Interviewer: The target is a DUF4224 domain-containing protein from Burkholderiaceae: MDSRLLSDDDLVQITGKKRCSIQVAWFKKQFGIDVVTRANGHIIMTWATFEALLAQKAGLRPDGSPPSRPPIYPIRKAR

The starting antibody Fv is: VH: QVQLVQSGAEVKKPGSSVKVSCKASGGSLLTDWVHWVRQAPGQGLEWIGRIIPVLGNTNYNQKFKGRATITADKSTSTAYMELSSLRSEDTAVYYCARQELSIKDPFQYWGQGTLVTVSS VL: QIQLTQSPSSLSASVGDRVTITCSASSSVSNIYWYQQKPGKAPKAWIYYNSNLASGVPSRFSGSGSGTDYTLTISSLQPEDFATYYCQQFSSGTWTFGGGTKVEIK

Here is the predicted structure of the unmutated complex.
């Protein structure tokens, strides 16, 4: 599990938006989630959480490995 | 190993459009950044824009906003870049490049390049 | 948009020479990346996040700098180092490249 947080630059590259409130709306639109924020509105999200959201969107297993037949969801180890 | 294979060279007239493809062969493009970069003959590298294919979200260099369109087909792991209203200055080799999601990572994997020649 | 100015635009040096290439940003940047490109080939990632060597890059290469001024250094130039080197940065949603430095071996 990658416990490191997305940086402000990571969030700008990912969302294409500079403003925190617009980034929050972007995550809601893309993933249907209400992201956790600091009191000042800045997003708090780990790389592990974001990569899991992308994997779900892509239909991949949580660790990013290709689907198998039948589907198997391995337990992800901490990083 | 991930390889990025691009569509072949094209010769275009001014005012037309070109659409270049970039396909992963041995992995998936879906969850990485796919960037487009061009290089005019004898010139440096110029970033056009990028997409995360699974999301379909894009960002563009302001210079190309309105003329460049980057898309992806998730079912084929193929990204596309279309450049419209072509001019002679658009003659260049067009590269796709793949970056893992972290800003710390470079553009690690590059396609072979696609020469687009714009002439009357 | 941040502009990156590389100098020199080209240089010619002998095998064994120490070579330094500079990349100056129009305003402060936090990350610089370097790419090597040989004629007719796509660029290769060379140095990332200021000072980290990409896989397979020889230890004679190093990157350093901060703020607006960054360098790529080759401690002892080898014949295979003939190439053009580009710096790159990200800020405010935009990636930009420097104009390149062409290194020729005498």
């Amino acid at each position: 599990m990658d416990s490191r947080l997305l940086s402000d630059d990571d969030l700008v590259q990912i969302t294409g938006k500079k403003r925190c409130s617009i980034q929050v709306a972007w995550f809601k639109k893309q993933f249907g989630i209400d992201v956790v924020t600091r009191a000042n509105g800045h997003i708090i999200m780990t790389w592990a959480t974001f990569e899991a959201l992308l994997a779900q969107k892509a239909g991949l297993r949580p660790d990013g490995s290709p689907p198998s037949r039948p589907p198997i969801y391995p337990i992800r180890k901490a990083r | 190993q991930v390889q990025l294979v691009q569509s072949g060279a094209e010769v275009k007239k001014p005012g037309s459009s070109v659409k270049v493809s970039c396909k992963a062969s041995g992995g998936s493009l879906l969850t990485d950044w796919v960037h487009w970069v061009r290089q005019a003959p004898g010139q440096g590298l110029e970033w056009i824009g990028r997409i995360i294919p699974v999301l379909g979200n894009t960002n563009y260099n302001q210079k190309f906003k309105g003329r460049a369109t980057i898309t992806a087909d998730k079912s084929t792991s193929t990204a596309y870049m279309e450049l419209s209203s072509l001019r002679s200055e658009d003659t260049a080799v067009y590269y796709c490049a793949r970056q893992e999601l972290s800003i710390k990572d470079p553009f690690q994997y590059w396609g072979q390049g696609t020469l687009v020649t714009v002439s009357s | 948009q941040i502009q990156l100015t590389q100098s020199p635009s080209s240089l010619s040096a002998s095998v064994g020479d120490r070579v330094t290439i500079t990349c100056s940003a129009s305003s402060s940047v936090s990350n610089i990346y370097w790419y090597q490109q040989k004629p007719g080939k796509a660029p290769k990632a060379w140095i990332y996040y200021n000072s980290n060597l990409a896989s397979g890059v020889p230890s004679r290469f190093s990157g350093s700098g901060s703020g607006t001024d960054y360098t790529l250094t080759i401690s002892s130039l080898q014949p295979e180092d003939f190439a053009t080197y580009y710096c790159q940065q990200f800020s405010s949603g935009t990636w930009t490249f420097g104009g390149g430095t062409k290194v020729e071996i005498k």

The structures, and the effect of every substitution, are computed rather than measured.

What does H:W33L do?

Designer: It is predicted to be damaging. H:Trp33 rests against target Gln13 and Ile14 (H: and L: mark the binder's heavy and light chains, unprefixed residues are the target's, and each chain is numbered sequentially). The smaller leucine may cover that patch less well here, but the variant cannot be placed reliably. The starting design remains the incumbent, the best so far.

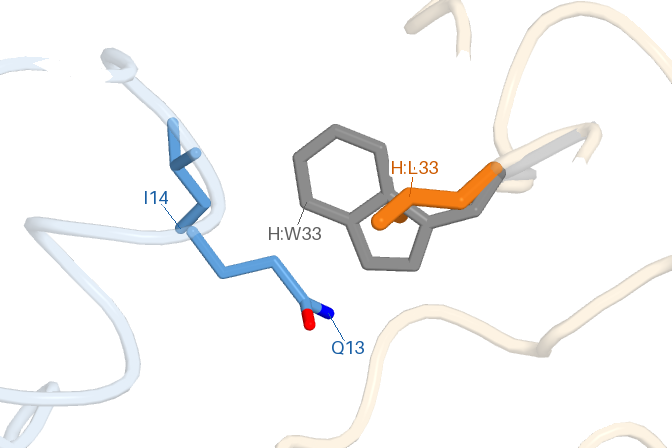
H:W33L is overlaid on the earlier pose beside Gln13 and Ile14, with the old side chain gray, the new one orange and target residues blue. Throughout, dashed lines are the polar contacts of just the one model drawn; the text follows the consensus of the predictions, so the two can differ.

Interviewer: What about H:T31M?

Designer: This is also predicted to be damaging. H:Thr31 lies against Leu54. Methionine is longer and more flexible, but its position is too uncertain for contacts to explain the result.

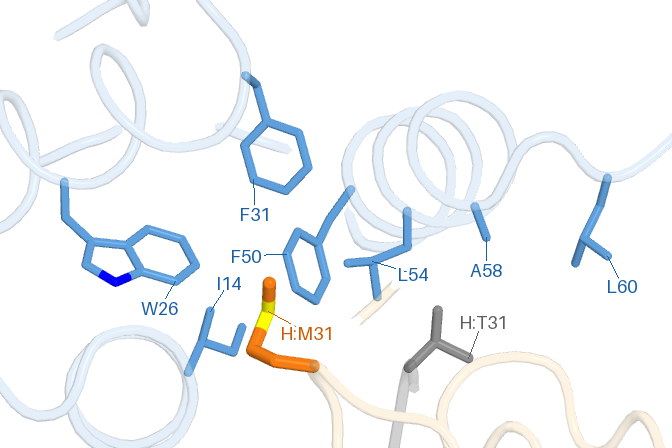
H:T31M is shown with target residues including Phe50, Leu54 and Ala58.

Interviewer: How does H:T31I/H:R50K/H:N57L fare?

Designer: The combination is predicted to be tolerated, with no real gain, so the incumbent stays. In a shifted pose, H:Ile31 keeps Leu54, reaches Pro74 and Arg76, and hydrogen-bonds to Arg76 through its backbone. H:Leu57 meets Trp26 as the asparagine does, H:Ile52 picks up Leu54, and H:Ser102 bonds to Asp10. However, H:Lys50 only grazes Gln13, losing the arginine's hydrogen bond to that residue's backbone. Gains and losses may cancel.

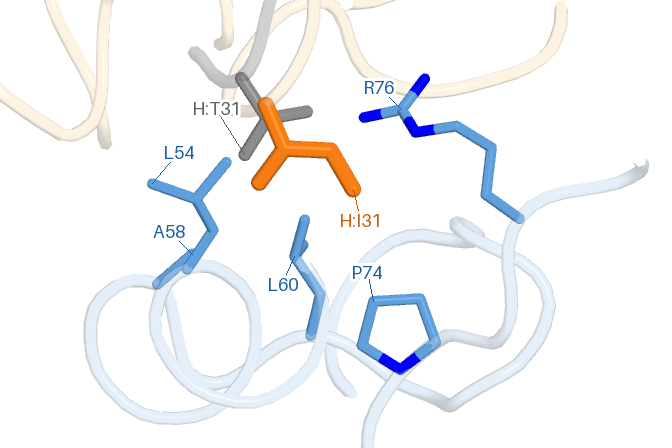
H:T31I is shown with Leu54, Pro74 and Arg76.

Interviewer: And H:L101F?

Designer: The prediction is neutral, and it is not kept. H:Leu101 sits against Trp47 and Leu54. Phenylalanine preserves the hydrophobic character, though without a dependable pose its fit is unknown.

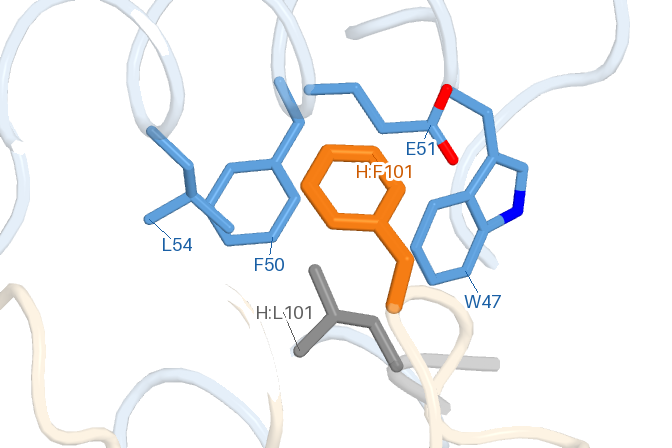
H:L101F is overlaid on the earlier pose near Trp47, Phe50 and Leu54.

Interviewer: What does H:R50K do alone?

Designer: It is predicted to be tolerated, leaving the incumbent in place. The bond to the Gln13 backbone goes, and lysine finds no lasting partner. As the pose shifts, H:Ile103 and L:Phe90 leave Gln13, while H:Lys104 is no longer near Arg4. Separating those positive charges might offset the losses.

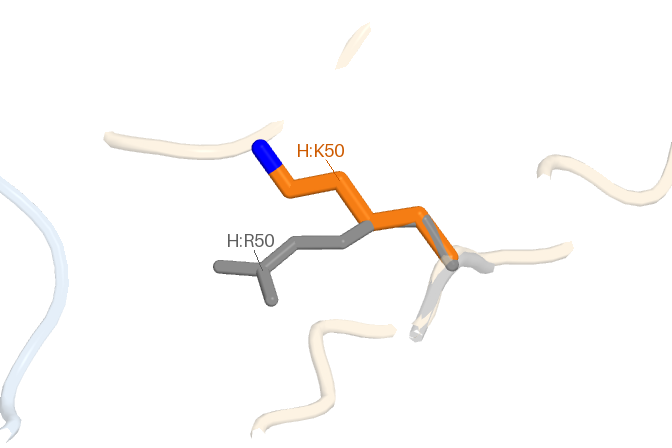
H:R50K is shown with the old binder overlaid on the new pose and no target residue close enough to draw.

Interviewer: And H:T31I alone?

Designer: That is predicted to be damaging. Isoleucine replaces the threonine beside Leu54, and the complex becomes uncertain. The two accompanying substitutions in the earlier combination presumably compensate for it, though the contacts don't establish how.

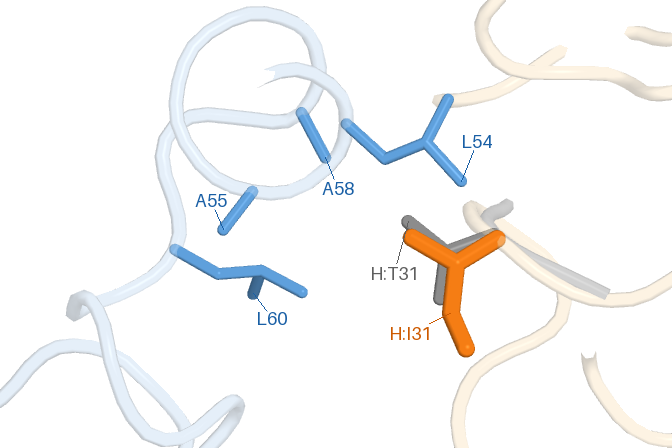
H:T31I is overlaid on the earlier pose near Leu54, Ala55 and Ala58.

Interviewer: What happens with H:W33L/H:V54A/L:V29I?

Designer: Together they are predicted to be damaging. Two interface side chains shrink: H:Trp33, on Gln13 and Ile14, and H:Val54, on Lys57 and Ala58. L:Val29 has no consistent contact to lose. Reduced packing is plausible, but the pose is unreliable and no single substitution can be blamed.

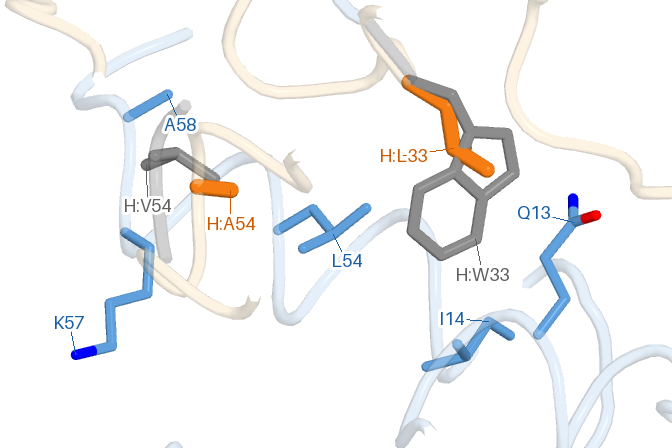
H:W33L/H:V54A is overlaid on the earlier pose with Gln13, Ile14, Lys57 and Ala58.

Interviewer: How about H:R50D?

Designer: The charge reversal is predicted to be tolerated, without displacing the incumbent. Aspartate cannot donate the arginine's hydrogen bond to the Gln13 backbone, which suggests that bond is dispensable. Where the aspartate sits is unresolved.

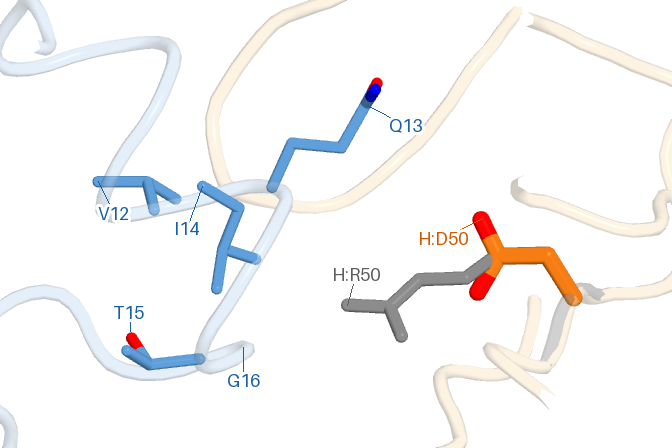
H:R50D is overlaid on the earlier pose beside the target stretch from Val12 to Gly16.

Interviewer: What does H:L55Q do?

Designer: It is predicted to be damaging. H:Leu55, in the second heavy-chain binding loop, nestles among Trp26, Phe31, Leu54 and Lys57. A polar amide probably suits this largely oily patch poorly, since burying it costs hydrogen bonds to water. There is no trustworthy pose to confirm that.

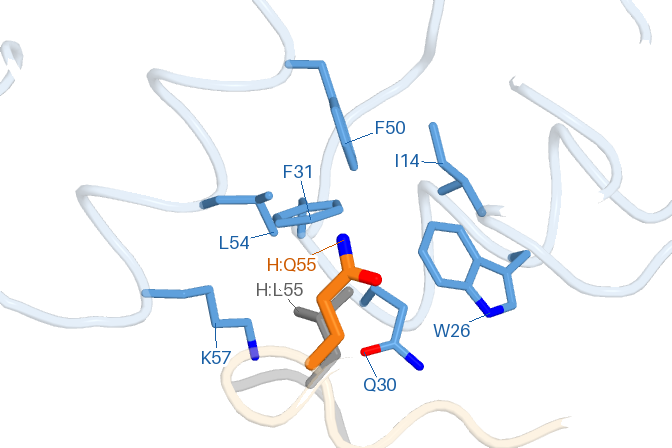
H:L55Q is overlaid on the earlier pose among Trp26, Phe31, Leu54 and Lys57.

Interviewer: And the step H:D32Y/H:D105S/L:S30K?

Designer: It is predicted to be strongly advantageous and becomes the incumbent. None of the old residues holds the target steadily, nor does H:Tyr32 or H:Ser105, but L:Lys30 forms a salt bridge with Asp9. The pose shifts: H:Leu101 gains Ile14 and bonds through its backbone to Gln13, while H:Ser102 bonds to Asp10. H:Asn57 leaves Trp26, and H:Lys104 separates from Arg4. Removing two acids and adding a base may suit the acidic Asp9 and Asp10, but the credit belongs to the set.

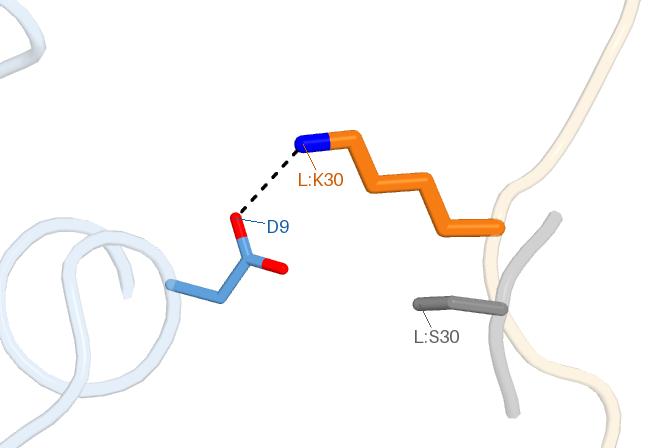
L:S30K is shown with Asp9.

Interviewer: From there, what about H:T31I/H:L101R/H:I103M?

Designer: This step is predicted to be damaging. H:Arg101 forms a salt bridge with Glu51 but gives up the leucine's packing against Ile14, Trp47 and Phe50 and its backbone bond to Gln13. H:Met103 touches Asp10 and Gln13 but lacks the isoleucine's backbone bond to Asp10, and H:Ser102 loses Asp10 and Trp47. H:Ile31 adds Leu60, H:Trp33 reaches Trp47 and Phe50, and H:Gln99 bonds to Gln13. Those gains may not repay the disruption of the third heavy-chain loop.

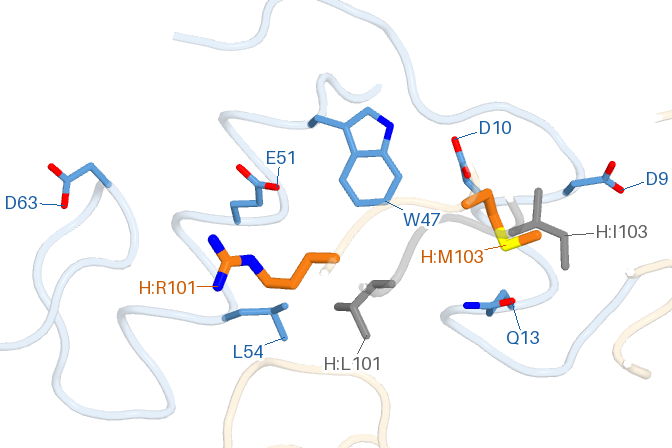
H:L101R/H:I103M is shown with Asp10, Gln13, Trp47 and Glu51.

Interviewer: How does H:R50N fare?

Designer: Predicted to be advantageous, it is carried forward. Asparagine only brushes Gln13, giving up the arginine's bond, while L:Trp95 now packs against Gln13 and hydrogen-bonds to it. H:Leu101 trades Ile14 and Gln13 for Leu54, and H:Ser102 loses its bond to Asp10. The shorter side chain may let Gln13 settle against the light chain in this background.

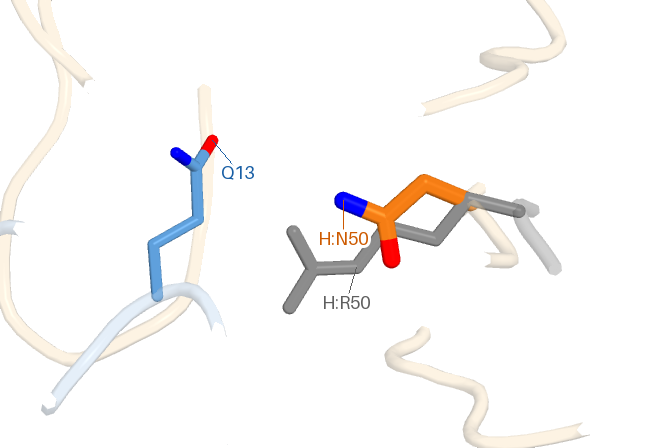
H:R50N is shown with Gln13.

Interviewer: And H:L55H?

Designer: That is predicted to be severely damaging. Histidine retains Trp26, Phe31 and Lys57 but loses Leu54. Taken with the glutamine result, this suggests the patch favors a nonpolar side chain of leucine's shape over a polar one of similar size.

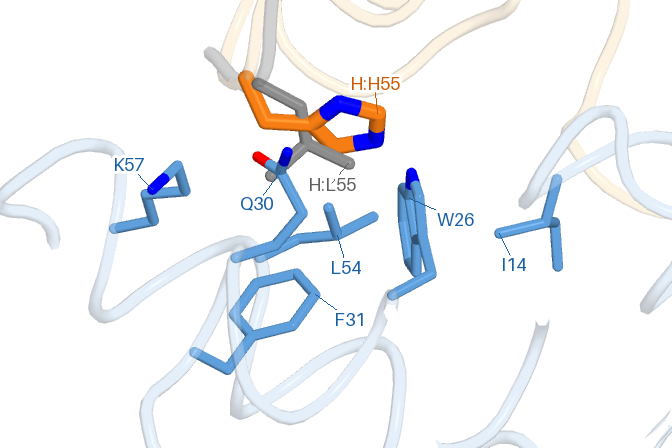
H:L55H is shown among Trp26, Phe31, Leu54 and Lys57.

Interviewer: What comes of H:T31M/H:Q99Y/L:S92D?

Designer: The set is predicted to be damaging. H:Met31 keeps Leu54 and adds Ala55, and L:Asp92 forms a salt bridge with Lys18, which the serine only skims. But H:Tyr99 lacks even the glutamine's faint touch on Gln13, L:Trp95 loses Gln13, and H:Leu101 loses Leu54. Those losses may outweigh the new charge pair, though their cause isn't isolated.

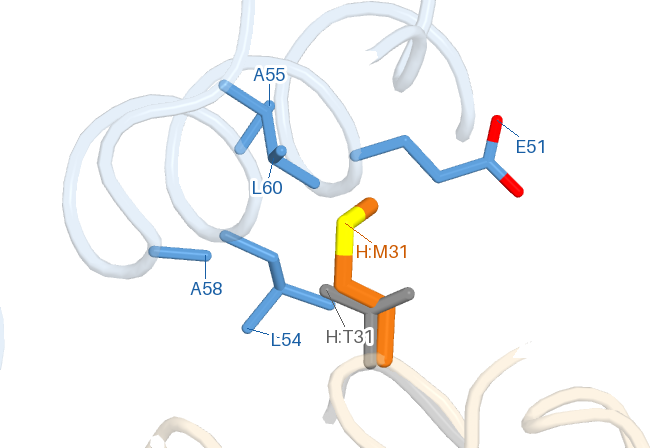
H:T31M is shown with Leu54, Ala55 and nearby target residues.

Interviewer: What about L:S92Y?

Designer: It is predicted to be damaging too. Serine lightly touches Val12 and Lys18, whereas tyrosine leans on Lys18, in a target loop. Again L:Trp95 loses both its packing and its hydrogen bond with Gln13, so engaging Lys18 may cost a more valuable contact.

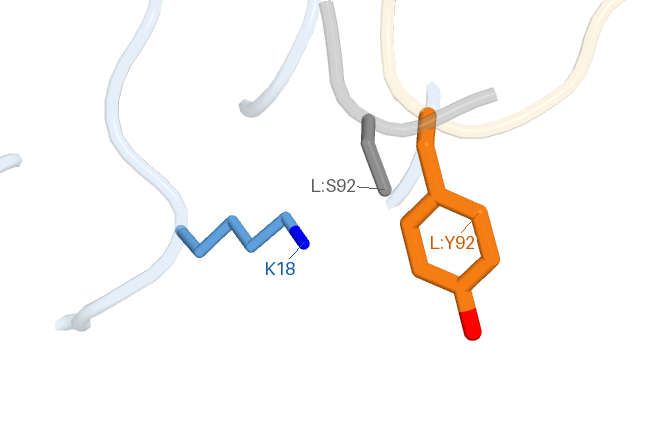
L:S92Y is shown with Lys18.

Interviewer: What does H:W33L do in this incumbent?

Designer: Here it is predicted to be advantageous, and it is kept. Leucine holds Gln13 and releases Ile14, which H:Ile52 takes up. The same substitution is predicted to harm the starting design, so the intervening changes probably create a setting where a neighbor can cover for the smaller side chain.

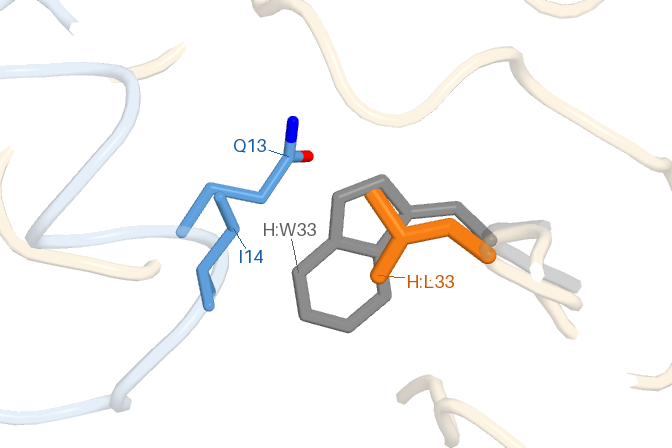
H:W33L is shown with Gln13 and Ile14.

Interviewer: And H:I103K?

Designer: Severe damage is predicted. H:Ile103 lies against Asp9 and Gln13, with its backbone bonded to Asp10. Lysine might seem a match for those acids, yet it loses all of this and merely grazes the like-charged Arg4. H:Leu30 gains Ala55, apparently too little compensation. Shape seems to matter more here than opposite charge.

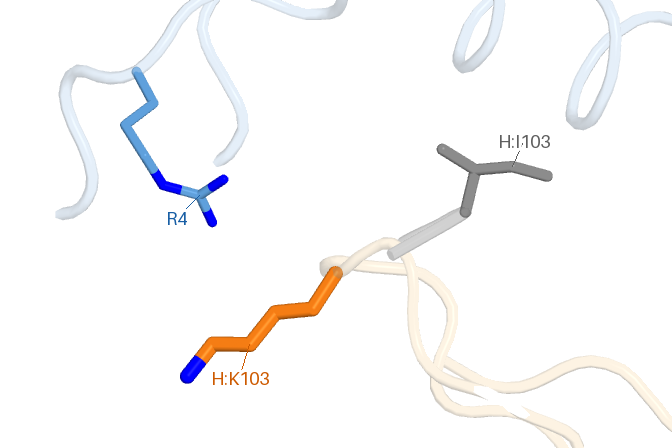
H:I103K is shown near Arg4, with the old binder overlaid on the new pose.

Interviewer: How does H:L101I fare?

Designer: It is predicted to be tolerated but no better, so leucine stays. Isoleucine keeps Phe50 and exchanges Trp47 and Leu54 for Ile14. Elsewhere, H:Leu30 gains Ala55, H:Thr31 gains Glu51, H:Val54 moves from Lys57 to Leu54, and L:Trp95 loses its packing on Gln13. As with phenylalanine, one hydrophobic residue seems able to replace another.

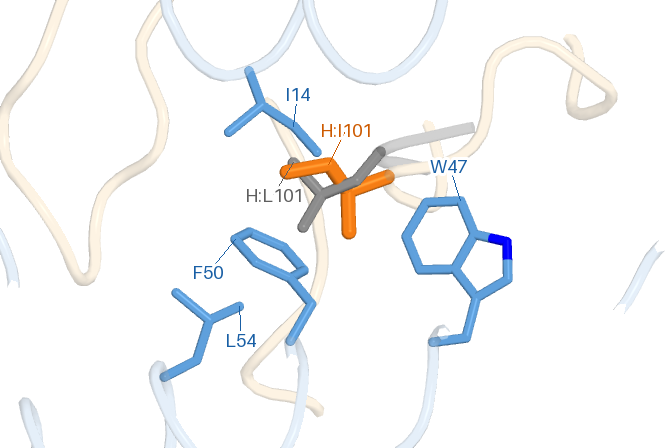
H:L101I is shown with Ile14, Trp47, Phe50 and Leu54.

Interviewer: Which design ranks highest overall?

Designer: The one carrying H:D32Y/H:W33L/H:R50N/H:D105S/L:S30K. It is predicted to be far better than the start, with a confidently modelled interface: VH: QVQLVQSGAEVKKPGSSVKVSCKASGGSLLTYLVHWVRQAPGQGLEWIGNIIPVLGNTNYNQKFKGRATITADKSTSTAYMELSSLRSEDTAVYYCARQELSIKSPFQYWGQGTLVTVSS VL: QIQLTQSPSSLSASVGDRVTITCSASSSVKNIYWYQQKPGKAPKAWIYYNSNLASGVPSRFSGSGSGTDYTLTISSLQPEDFATYYCQQFSSGTWTFGGGTKVEIK

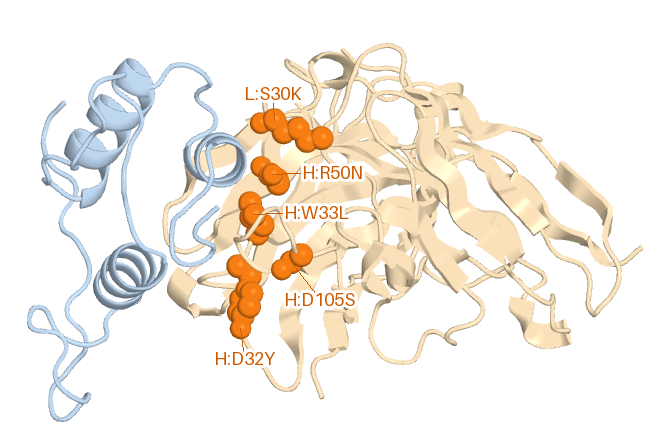
The whole final complex is shown with the target pale blue, the binder pale orange and side chains that differ from the start as orange spheres.

Interviewer: What does this target want from a binder?

Designer: The predictions favor nonpolar side chains against its hydrophobic helical surface. That means leucine at H:55 for Trp26, Phe31 and Leu54, and a hydrophobic residue at H:101 near Trp47 and Phe50. Alongside them, H:Thr31 meets Leu54 and H:Val54 covers Lys57 and Ala58.

Along the helix bearing Asp9 and Gln13, they favor isoleucine at H:103, with L:Phe90 and L:Trp95 against Gln13. They also favor L:Lys30 opposite Asp9, as part of a set that removes two heavy-chain acids. With that set present, the smaller H:Asn50 and then H:Leu33 are preferred.

They disfavor polar residues at H:55, lysine at H:103, and enlarging H:31 alone. Reaching for Glu51 or Lys18 also looks unprofitable when it costs hydrophobic packing or the hold of L:Trp95 on Gln13.